The target is an AraC family transcriptional regulator from Paracoccaceae.

Target sequence: MEPEIETAPERRLVGFADAFTVETRHRIGELWQAFLKDAQHIRNRVPGALYGVSFSADGKGGFRYAVAVEVDPLPEQRPQRSCVVTLSAGKYAVLRRFAPIEELPRAFDEMFTEWLPGSGWCQREGAVFERYPDDPRNGPDGVAWEIWVPVQA

Starting binder: DDDDAIDIADLDDDDDDIDRAIELLSALLAADLPEPYYVIAAIMIFQLEELREAAKEGKKDGPWRKRRRRILKLAQSFIDMLEEEEEEEEQ

Predicted complex (target, then binder):
Amino acid sequence: MEPEIETAPERRLVGFADAFTVETRHRIGELWQAFLKDAQHIRNRVPGALYGVSFSADGKGGFRYAVAVEVDPLPEQRPQRSCVVTLSAGKYAVLRRFAPIEELPRAFDEMFTEWLPGSGWCQREGAVFERYPDDPRNGPDGVAWEIWVPVQA
Amino acid sequence: DDDDAIDIADLDDDDDDIDRAIELLSALLAADLPEPYYVIAAIMIFQLEELREAAKEGKKDGPWRKRRRRILKLAQSFIDMLEEEEEEEEQ
Repeated sequence: MEPEIETAPERRLVGFADAFTVETRHRIGELWQAFLKDAQHIRNRVPGALYGVSFSADGKGGFRYAVAVEVDPLPEQRPQRSCVVTLSAGKYAVLRRFAPIEELPRAFDEMFTEWLPGSGWCQREGAVFERYPDDPRNGPDGVAWEIWVPVQA
Repeated sequence: DDDDAIDIADLDDDDDDIDRAIELLSALLAADLPEPYYVIAAIMIFQLEELREAAKEGKKDGPWRKRRRRILKLAQSFIDMLEEEEEEEEQ
């Protein structure tokens, strides 16, 4: 596992967000389904990726999750249920894979429990997110996915 | 052989193929898919929606047709994989 350190500008996303727990996380698929019905109506989309954003973890299994696309500039007219998600400017530890999607949860956990403690980097404030770039190889055997963790020295 | 929307690639109407694939993948996404697999369905739907929007703008060029063929083939493979698993469970 070899995340790379990258500096990124602030990004604005438009998406749908909801609160989940360990017992309700299976409903995240419903959030994706609802978002996809409106995604084609979002103006000013920066093409080429979908985002899954995790934030506001409470340490008790509760968290918020957003499914979104990047926009630039932020459109004045947006779907009624939508929200704006801001991805902070700064440094990120970025893990990029083309792999079976089943590997993503473990890779996510290993970044926090194994790589980050020994890396010399600390997690900073900001959303942790998955980025799914448009890759012609995407399918049941593998998906291009990225894990982004905001970090500071 | 074409019972459950399994001959996507045989259609010549570009819009019908894309619409049918979106419908089938959306039904799978609404079903009881394991957490990681709903991401695959969602990604394919998103890519198919982008193809459909480009077609409405008259952008059915060579790169568009190549991407369409690839995505529809992968969607069919995903659907076939899930149908095989369902048949095995019924035995």

Every structure and binding outcome here is a computer prediction, not a laboratory measurement.

## Glu35 and Ala42

What do p.Glu35Lys and p.Ala42Val do in the binder's second helix? The mutant ranks far worse than the start. Glu35 had formed a salt bridge with target Arg25, and Ala42 had rested against target Trp32. Charge repulsion or crowding could be responsible, but the mutant cannot be placed reliably enough to tell.

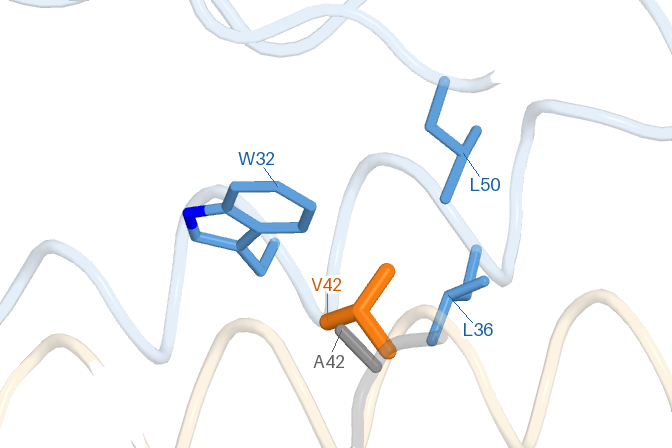
Binder p.Ala42Val (old side chain gray, new orange) with target Trp32, Leu36 and Leu50 (blue). Dashes in these pictures mark polar contacts in a single prediction; the text follows the consensus of the predictions, so the two can differ.

## Leu29 and Ile43

How about p.Leu29Ser in helix 1 with p.Ile43Leu in helix 2? This mutant is predicted to bind more weakly. Position 29 trades packing against target Gln33 for a backbone hydrogen bond, while the differently branched Leu43 keeps target Tyr132 but shifts from Asn138 to Leu50. Either change could loosen the fit.

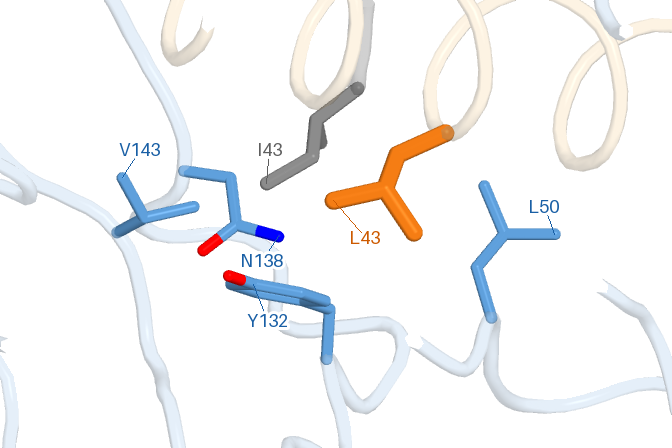
Binder p.Ile43Leu with target Leu50, Tyr132, Asn138 and Val143.

## Gln47 and Glu49

What if helix 2 becomes less polar through p.Gln47Ile and p.Glu49Ala? The mutant ranks far worse, with no dependable bound structure. Gln47 had hydrogen-bonded to target Asp134, whereas Glu49 only grazed the target, so losing the glutamine is the likelier cause.

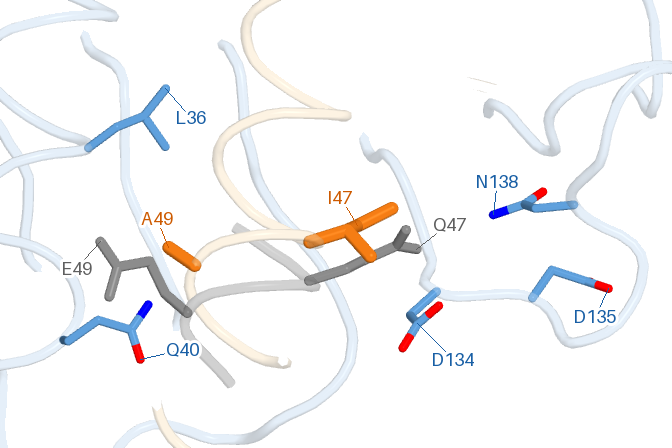
Binder p.Gln47Ile and p.Glu49Ala with target Leu36, Gln40 and Asp134.

## Glu50 and Leu74

How does p.Glu50Arg in helix 2 fare alongside p.Leu74Asn in helix 3? The mutant is predicted to bind more tightly and becomes the best design so far. Arg50 turns a like-charge encounter with target Asp134 into a salt bridge. Asn74 replaces packing on target Gly139 with hydrogen bonds to the backbone of Pro136 and Asn138. Both plausibly suit this polar loop.

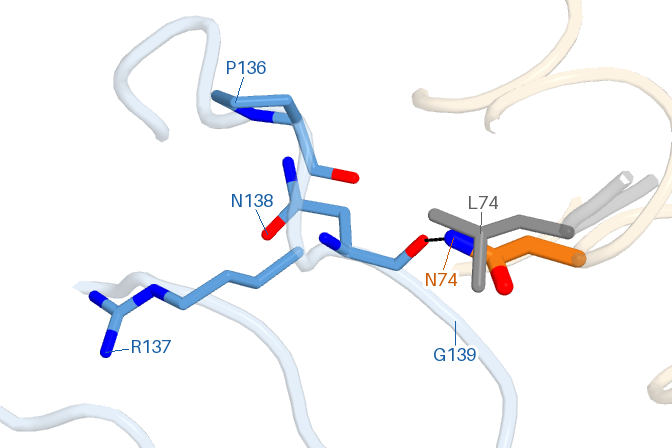
Binder p.Leu74Asn beside target Pro136 through Gly139.

## Gln47 and Arg50

What happens when p.Gln47Thr accompanies the reversal p.Arg50Glu? The mutant ranks worse than the best design so far. Glu50 bonds to the backbone of target Gly48 but again puts a negative charge near Asp134. The shorter Thr47 touches that aspartate without glutamine's hydrogen bonds. Both changes probably weaken the hold on the loop.

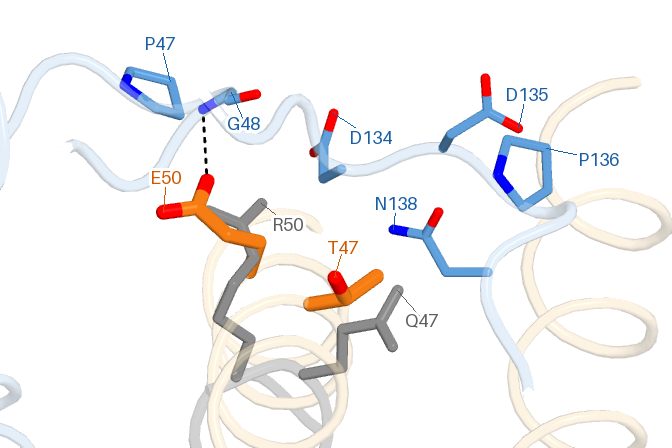
Binder p.Arg50Glu and p.Gln47Thr with target Gly48, Asp134 and Asp135.

## Arg67 and Glu89

What comes of p.Arg67Tyr and p.Glu89Arg in helix 3? Predicted binding weakens. Tyr67 lies against target Pro136 but gives up arginine's salt bridge to Asp134, and binder Gln47 loses its bond to the same aspartate. Position 89 has no lasting contact in either form, which points toward position 67.

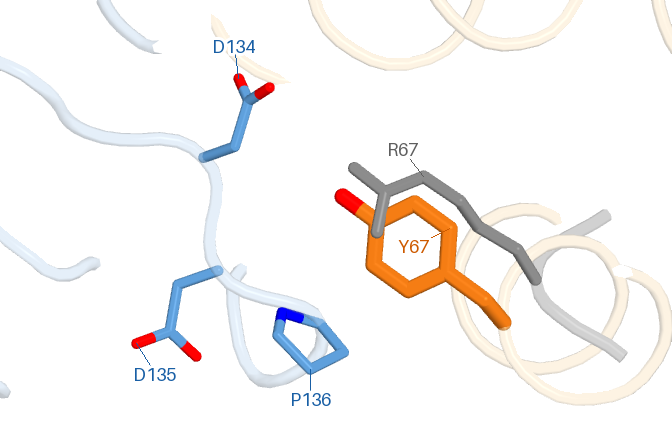
Binder p.Arg67Tyr with target Asp134, Asp135 and Pro136.

## Asp32 and Glu35

Do p.Asp32Ser, in a binder loop, and nearby p.Glu35Asp make a difference? The ranking hardly moves, and neither is kept. Ser32 removes a negative charge near target Glu30, while the shorter Asp35 loses the salt bridge to target Arg25. The effects may cancel, or both may be small.

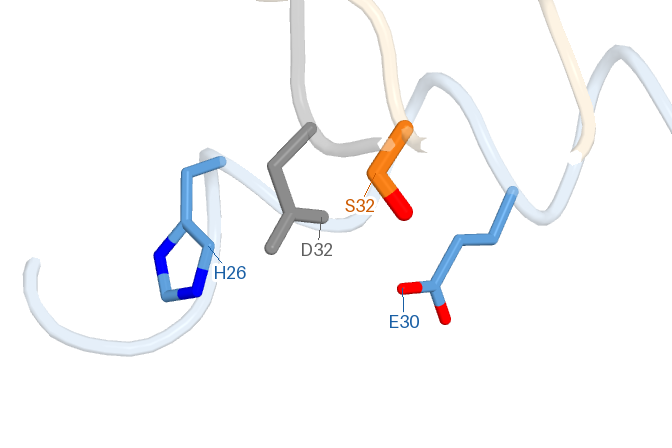
Binder p.Asp32Ser with target His26 and Glu30.

## Met44 and Asn74

What about p.Met44Ser in helix 2 with p.Asn74Ile? The mutant ranks about the same and is set aside. Ser44 no longer reaches target Gly139, while Ile74 exchanges hydrogen bonds for packing on target Asn138 and Gly139. That packing may make up for the losses.

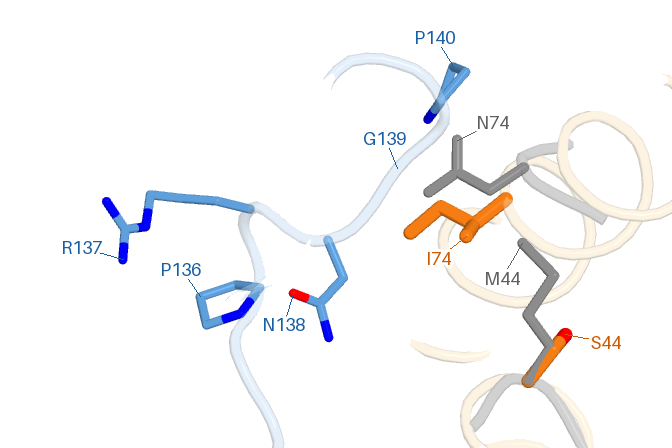
Binder p.Asn74Ile and p.Met44Ser along target Pro136 through Pro140.

## Tyr38 and Met44

How does helix 2 respond to p.Tyr38Leu and p.Met44Leu? Predicted binding is essentially unchanged, so neither carries forward. Leu38 keeps target Gly29 but loses Ile28 and Trp32, and Leu44 leaves target Gly139, merely brushing Asn138. Neither the aromatic ring nor the methionine appears essential.

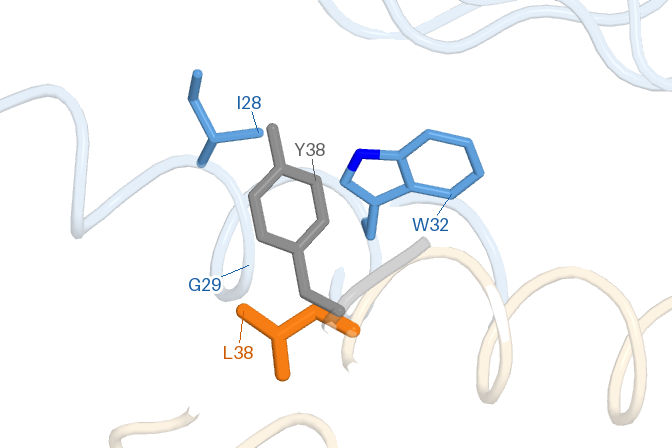
Binder p.Tyr38Leu with target Ile28, Gly29 and Trp32.

## Leu29 and Ser77

Where do p.Leu29Ala in helix 1 and p.Ser77Lys in helix 3 lead? The mutant ranks better and is now the best design so far. Lys77 retains contact with target Pro140 and adds a salt bridge to Asp141. Ala29 swaps leucine's packing for a backbone hydrogen bond to target Gln33. Binder Val39 and Ala42 gain contacts with target Trp32 and Leu36, respectively, perhaps because alanine lets the helices settle closer.

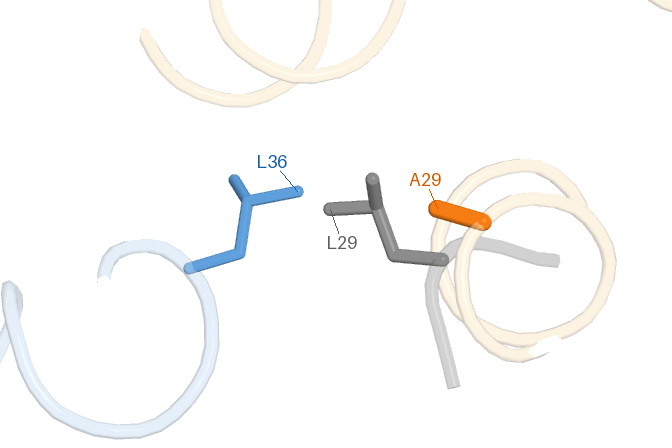
Binder p.Leu29Ala near target Leu36, with the old binder overlaid on the new pose.

## Ile71 and Asn74

What do p.Ile71Leu and p.Asn74Arg bring to helix 3? The mutant is predicted to bind more weakly. Leu71 loses contact with target Pro136. Asn74 had bonded to the target backbone at Pro136, Arg137 and Asn138, and Arg74 keeps only the Arg137 bond. A compact side chain may fit this loop better.

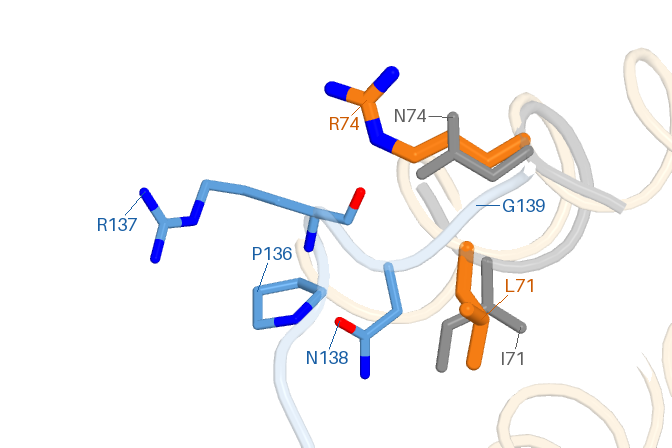
Binder p.Asn74Arg and p.Ile71Leu beside target Pro136 through Gly139.

## Ile43 and Gln47

What if p.Ile43Val and p.Gln47Asn shorten two helix 2 side chains? The mutant ranks about level and is not kept. Val43 preserves contacts with target Tyr132, Asn138 and Val143. Asn47 loses target Asp134 and Asn138 but still bonds to the Asp135 backbone. Conserving the chemistry seems sufficient here.

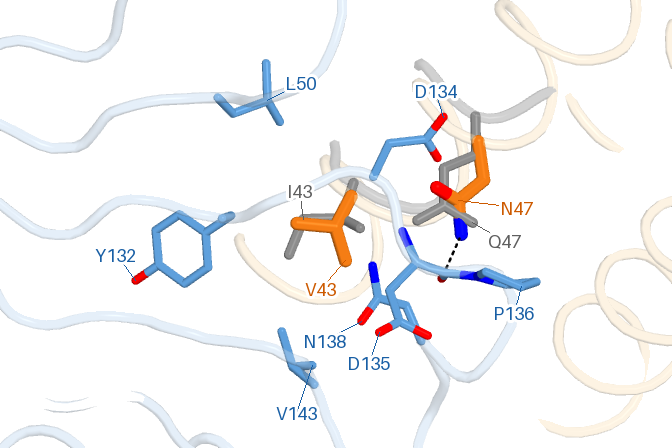
Binder p.Ile43Val and p.Gln47Asn with target Tyr132, Asp135, Asn138 and Val143.

## Ala30 and Lys77

How do p.Ala30Gln in helix 1 and p.Lys77Leu play out? Predicted binding holds steady, and neither is adopted. Position 30 bonds to target Gln33 through its backbone either way. Leu77 still touches target Pro140, but the salt bridge to Asp141 disappears, as does binder Arg50's to target Asp134. Neither bridge looks indispensable.

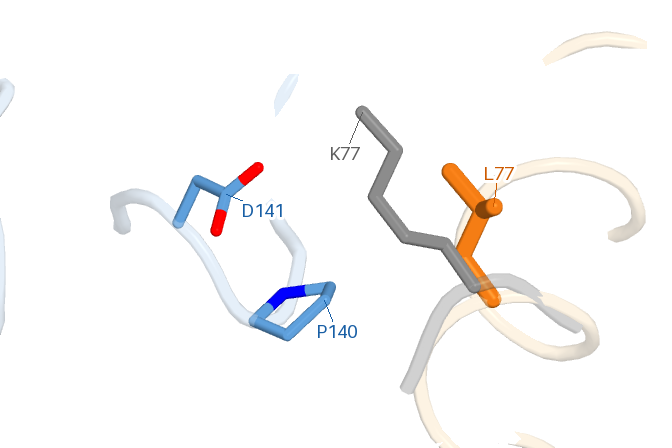
Binder p.Lys77Leu with target Pro140 and Asp141.

## Ile40 and Ile71

What follows from p.Ile40Lys in helix 2 and p.Ile71Val in helix 3? The mutant ranks far worse. Lys40 keeps target Ile101 and even adds a salt bridge to Glu102 and a bond to the Pro140 backbone. Burying its charge may cost more than these repay, though Val71 also loses target Pro136.

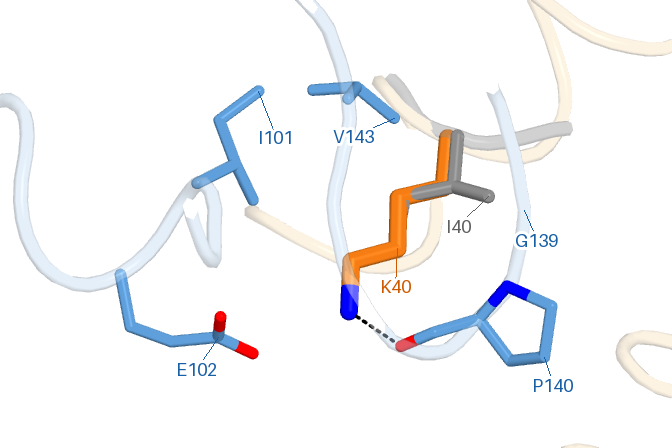
Binder p.Ile40Lys with target Ile101, Glu102 and Pro140.

## Phe46 and Gln47

What about two lysines in helix 2, p.Phe46Lys and p.Gln47Lys? The mutant is predicted to bind far more weakly. Phe46 had nestled against target Leu50 and Val69, and Lys46 loses Val69 while pairing with target Asp134. Lys47 shifts from target Asp134 and Asp135 toward Pro136. The new salt bridge probably cannot offset placing charge on a hydrophobic patch.

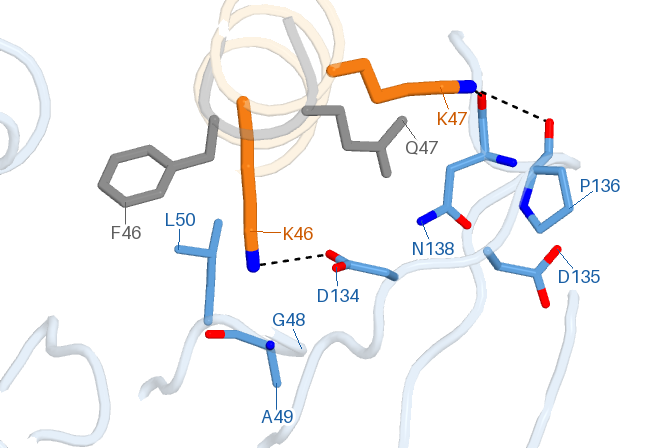
Binder p.Gln47Lys and p.Phe46Lys with target Leu50, Asp134, Pro136 and Asn138.

## Glu35 and Ile40

How do p.Glu35Asp and p.Ile40Glu fare in the same helix? The mutant ranks worse. Asp35 loses target Gly29, and Glu40 moves from target Ile101 to Val143. Since Asp35 appeared earlier in a mutant with little change, suspicion again falls on charge at position 40.

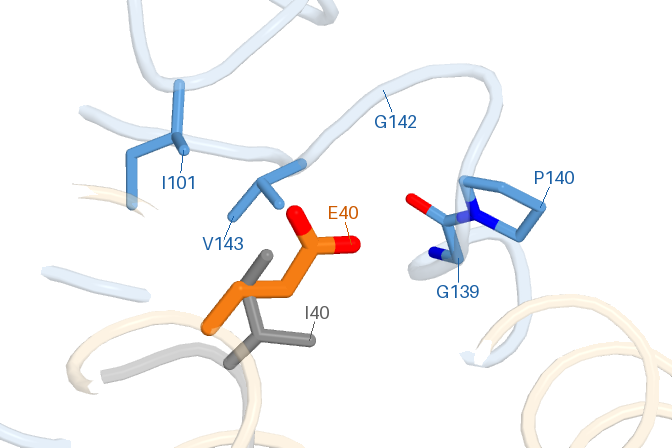
Binder p.Ile40Glu with target Ile101, Pro140 and Val143.

## Ala30 and Pro36

What is the effect of p.Ala30Ser with p.Pro36Tyr, early in helix 2? The ranking is much the same, and both are left behind. Ser30 keeps the backbone bond to target Gln33. Where proline skimmed target Ile101, tyrosine covers Ile101, Glu102 and Pro105. The contacts do not explain why this brings no gain.

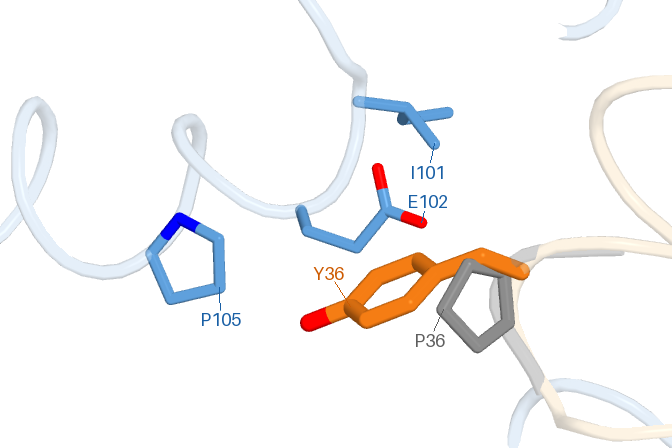
Binder p.Pro36Tyr with target Ile101, Glu102 and Pro105.

## Glu35 and Phe46

What happens with p.Glu35Thr and p.Phe46Met in helix 2? The mutant is predicted to bind more tightly, and both mutations are kept. Thr35 adds a hydrogen bond to the backbone of target Gly29, which glutamate only touched. Met46 leaves target Val69, keeps Leu50 and gains Gly48, Ala49 and Asp134. Flexible methionine may follow this surface better than a rigid ring, though either mutation could account for the gain.

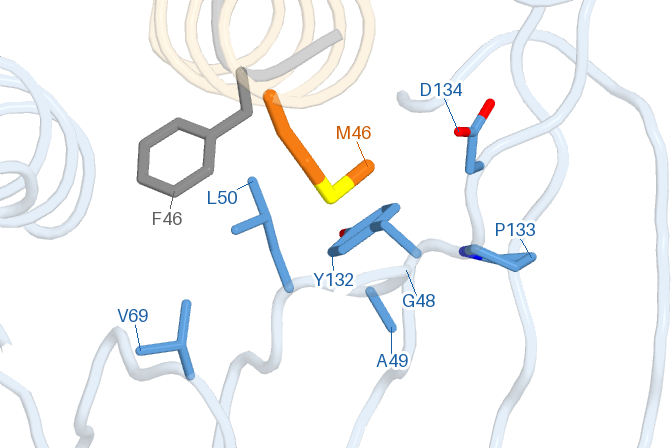
Binder p.Phe46Met with target Gly48, Ala49, Leu50, Val69 and Asp134.

## What the target wants

The overall best design carries p.Leu29Ala, p.Glu35Thr, p.Phe46Met, p.Glu50Arg, p.Leu74Asn and p.Ser77Lys. It ranks far better than the start, with a confidently predicted interface.

Final binder: DDDDAIDIADLDDDDDDIDRAIELLSALAAADLPTPYYVIAAIMIMQLERLREAAKEGKKDGPWRKRRRRILKNAQKFIDMLEEEEEEEEQ

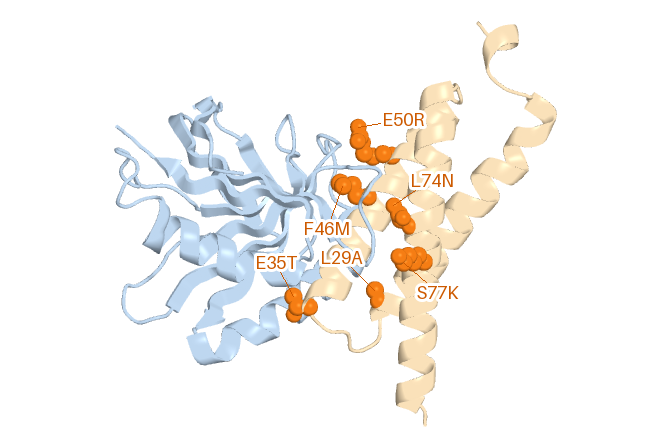
The final complex, with the target pale blue, the binder pale orange and side chains that differ from the start as orange spheres.

Because mutations came in pairs, preferences at single positions are inferences. The predictions favor a nonpolar face on binder helix 2, with Val39, Ile40, Ala42, isoleucine or valine at 43, and Met46 facing the target surface around Trp32, Leu36, Leu50, Ile101 and Tyr132. Nearby, small Ala29 and Thr35 suit the target helix bearing Gly29 and Gln33.

Along the target loop from Asp134 to Asp141, they favor an amide at binder position 47, arginines at 50 and 67, and asparagine at 74, where isoleucine is also tolerated. Lysine or leucine serves at 77, and positions 30, 36, 38 and 44 allow some variety.

The predictions argue against charge at binder positions 40 and 46, an acid at 50, loss of the amide at 47, and possibly extra bulk at 42 or arginine at 74. In these models, an added salt bridge is no substitute for keeping the central face nonpolar.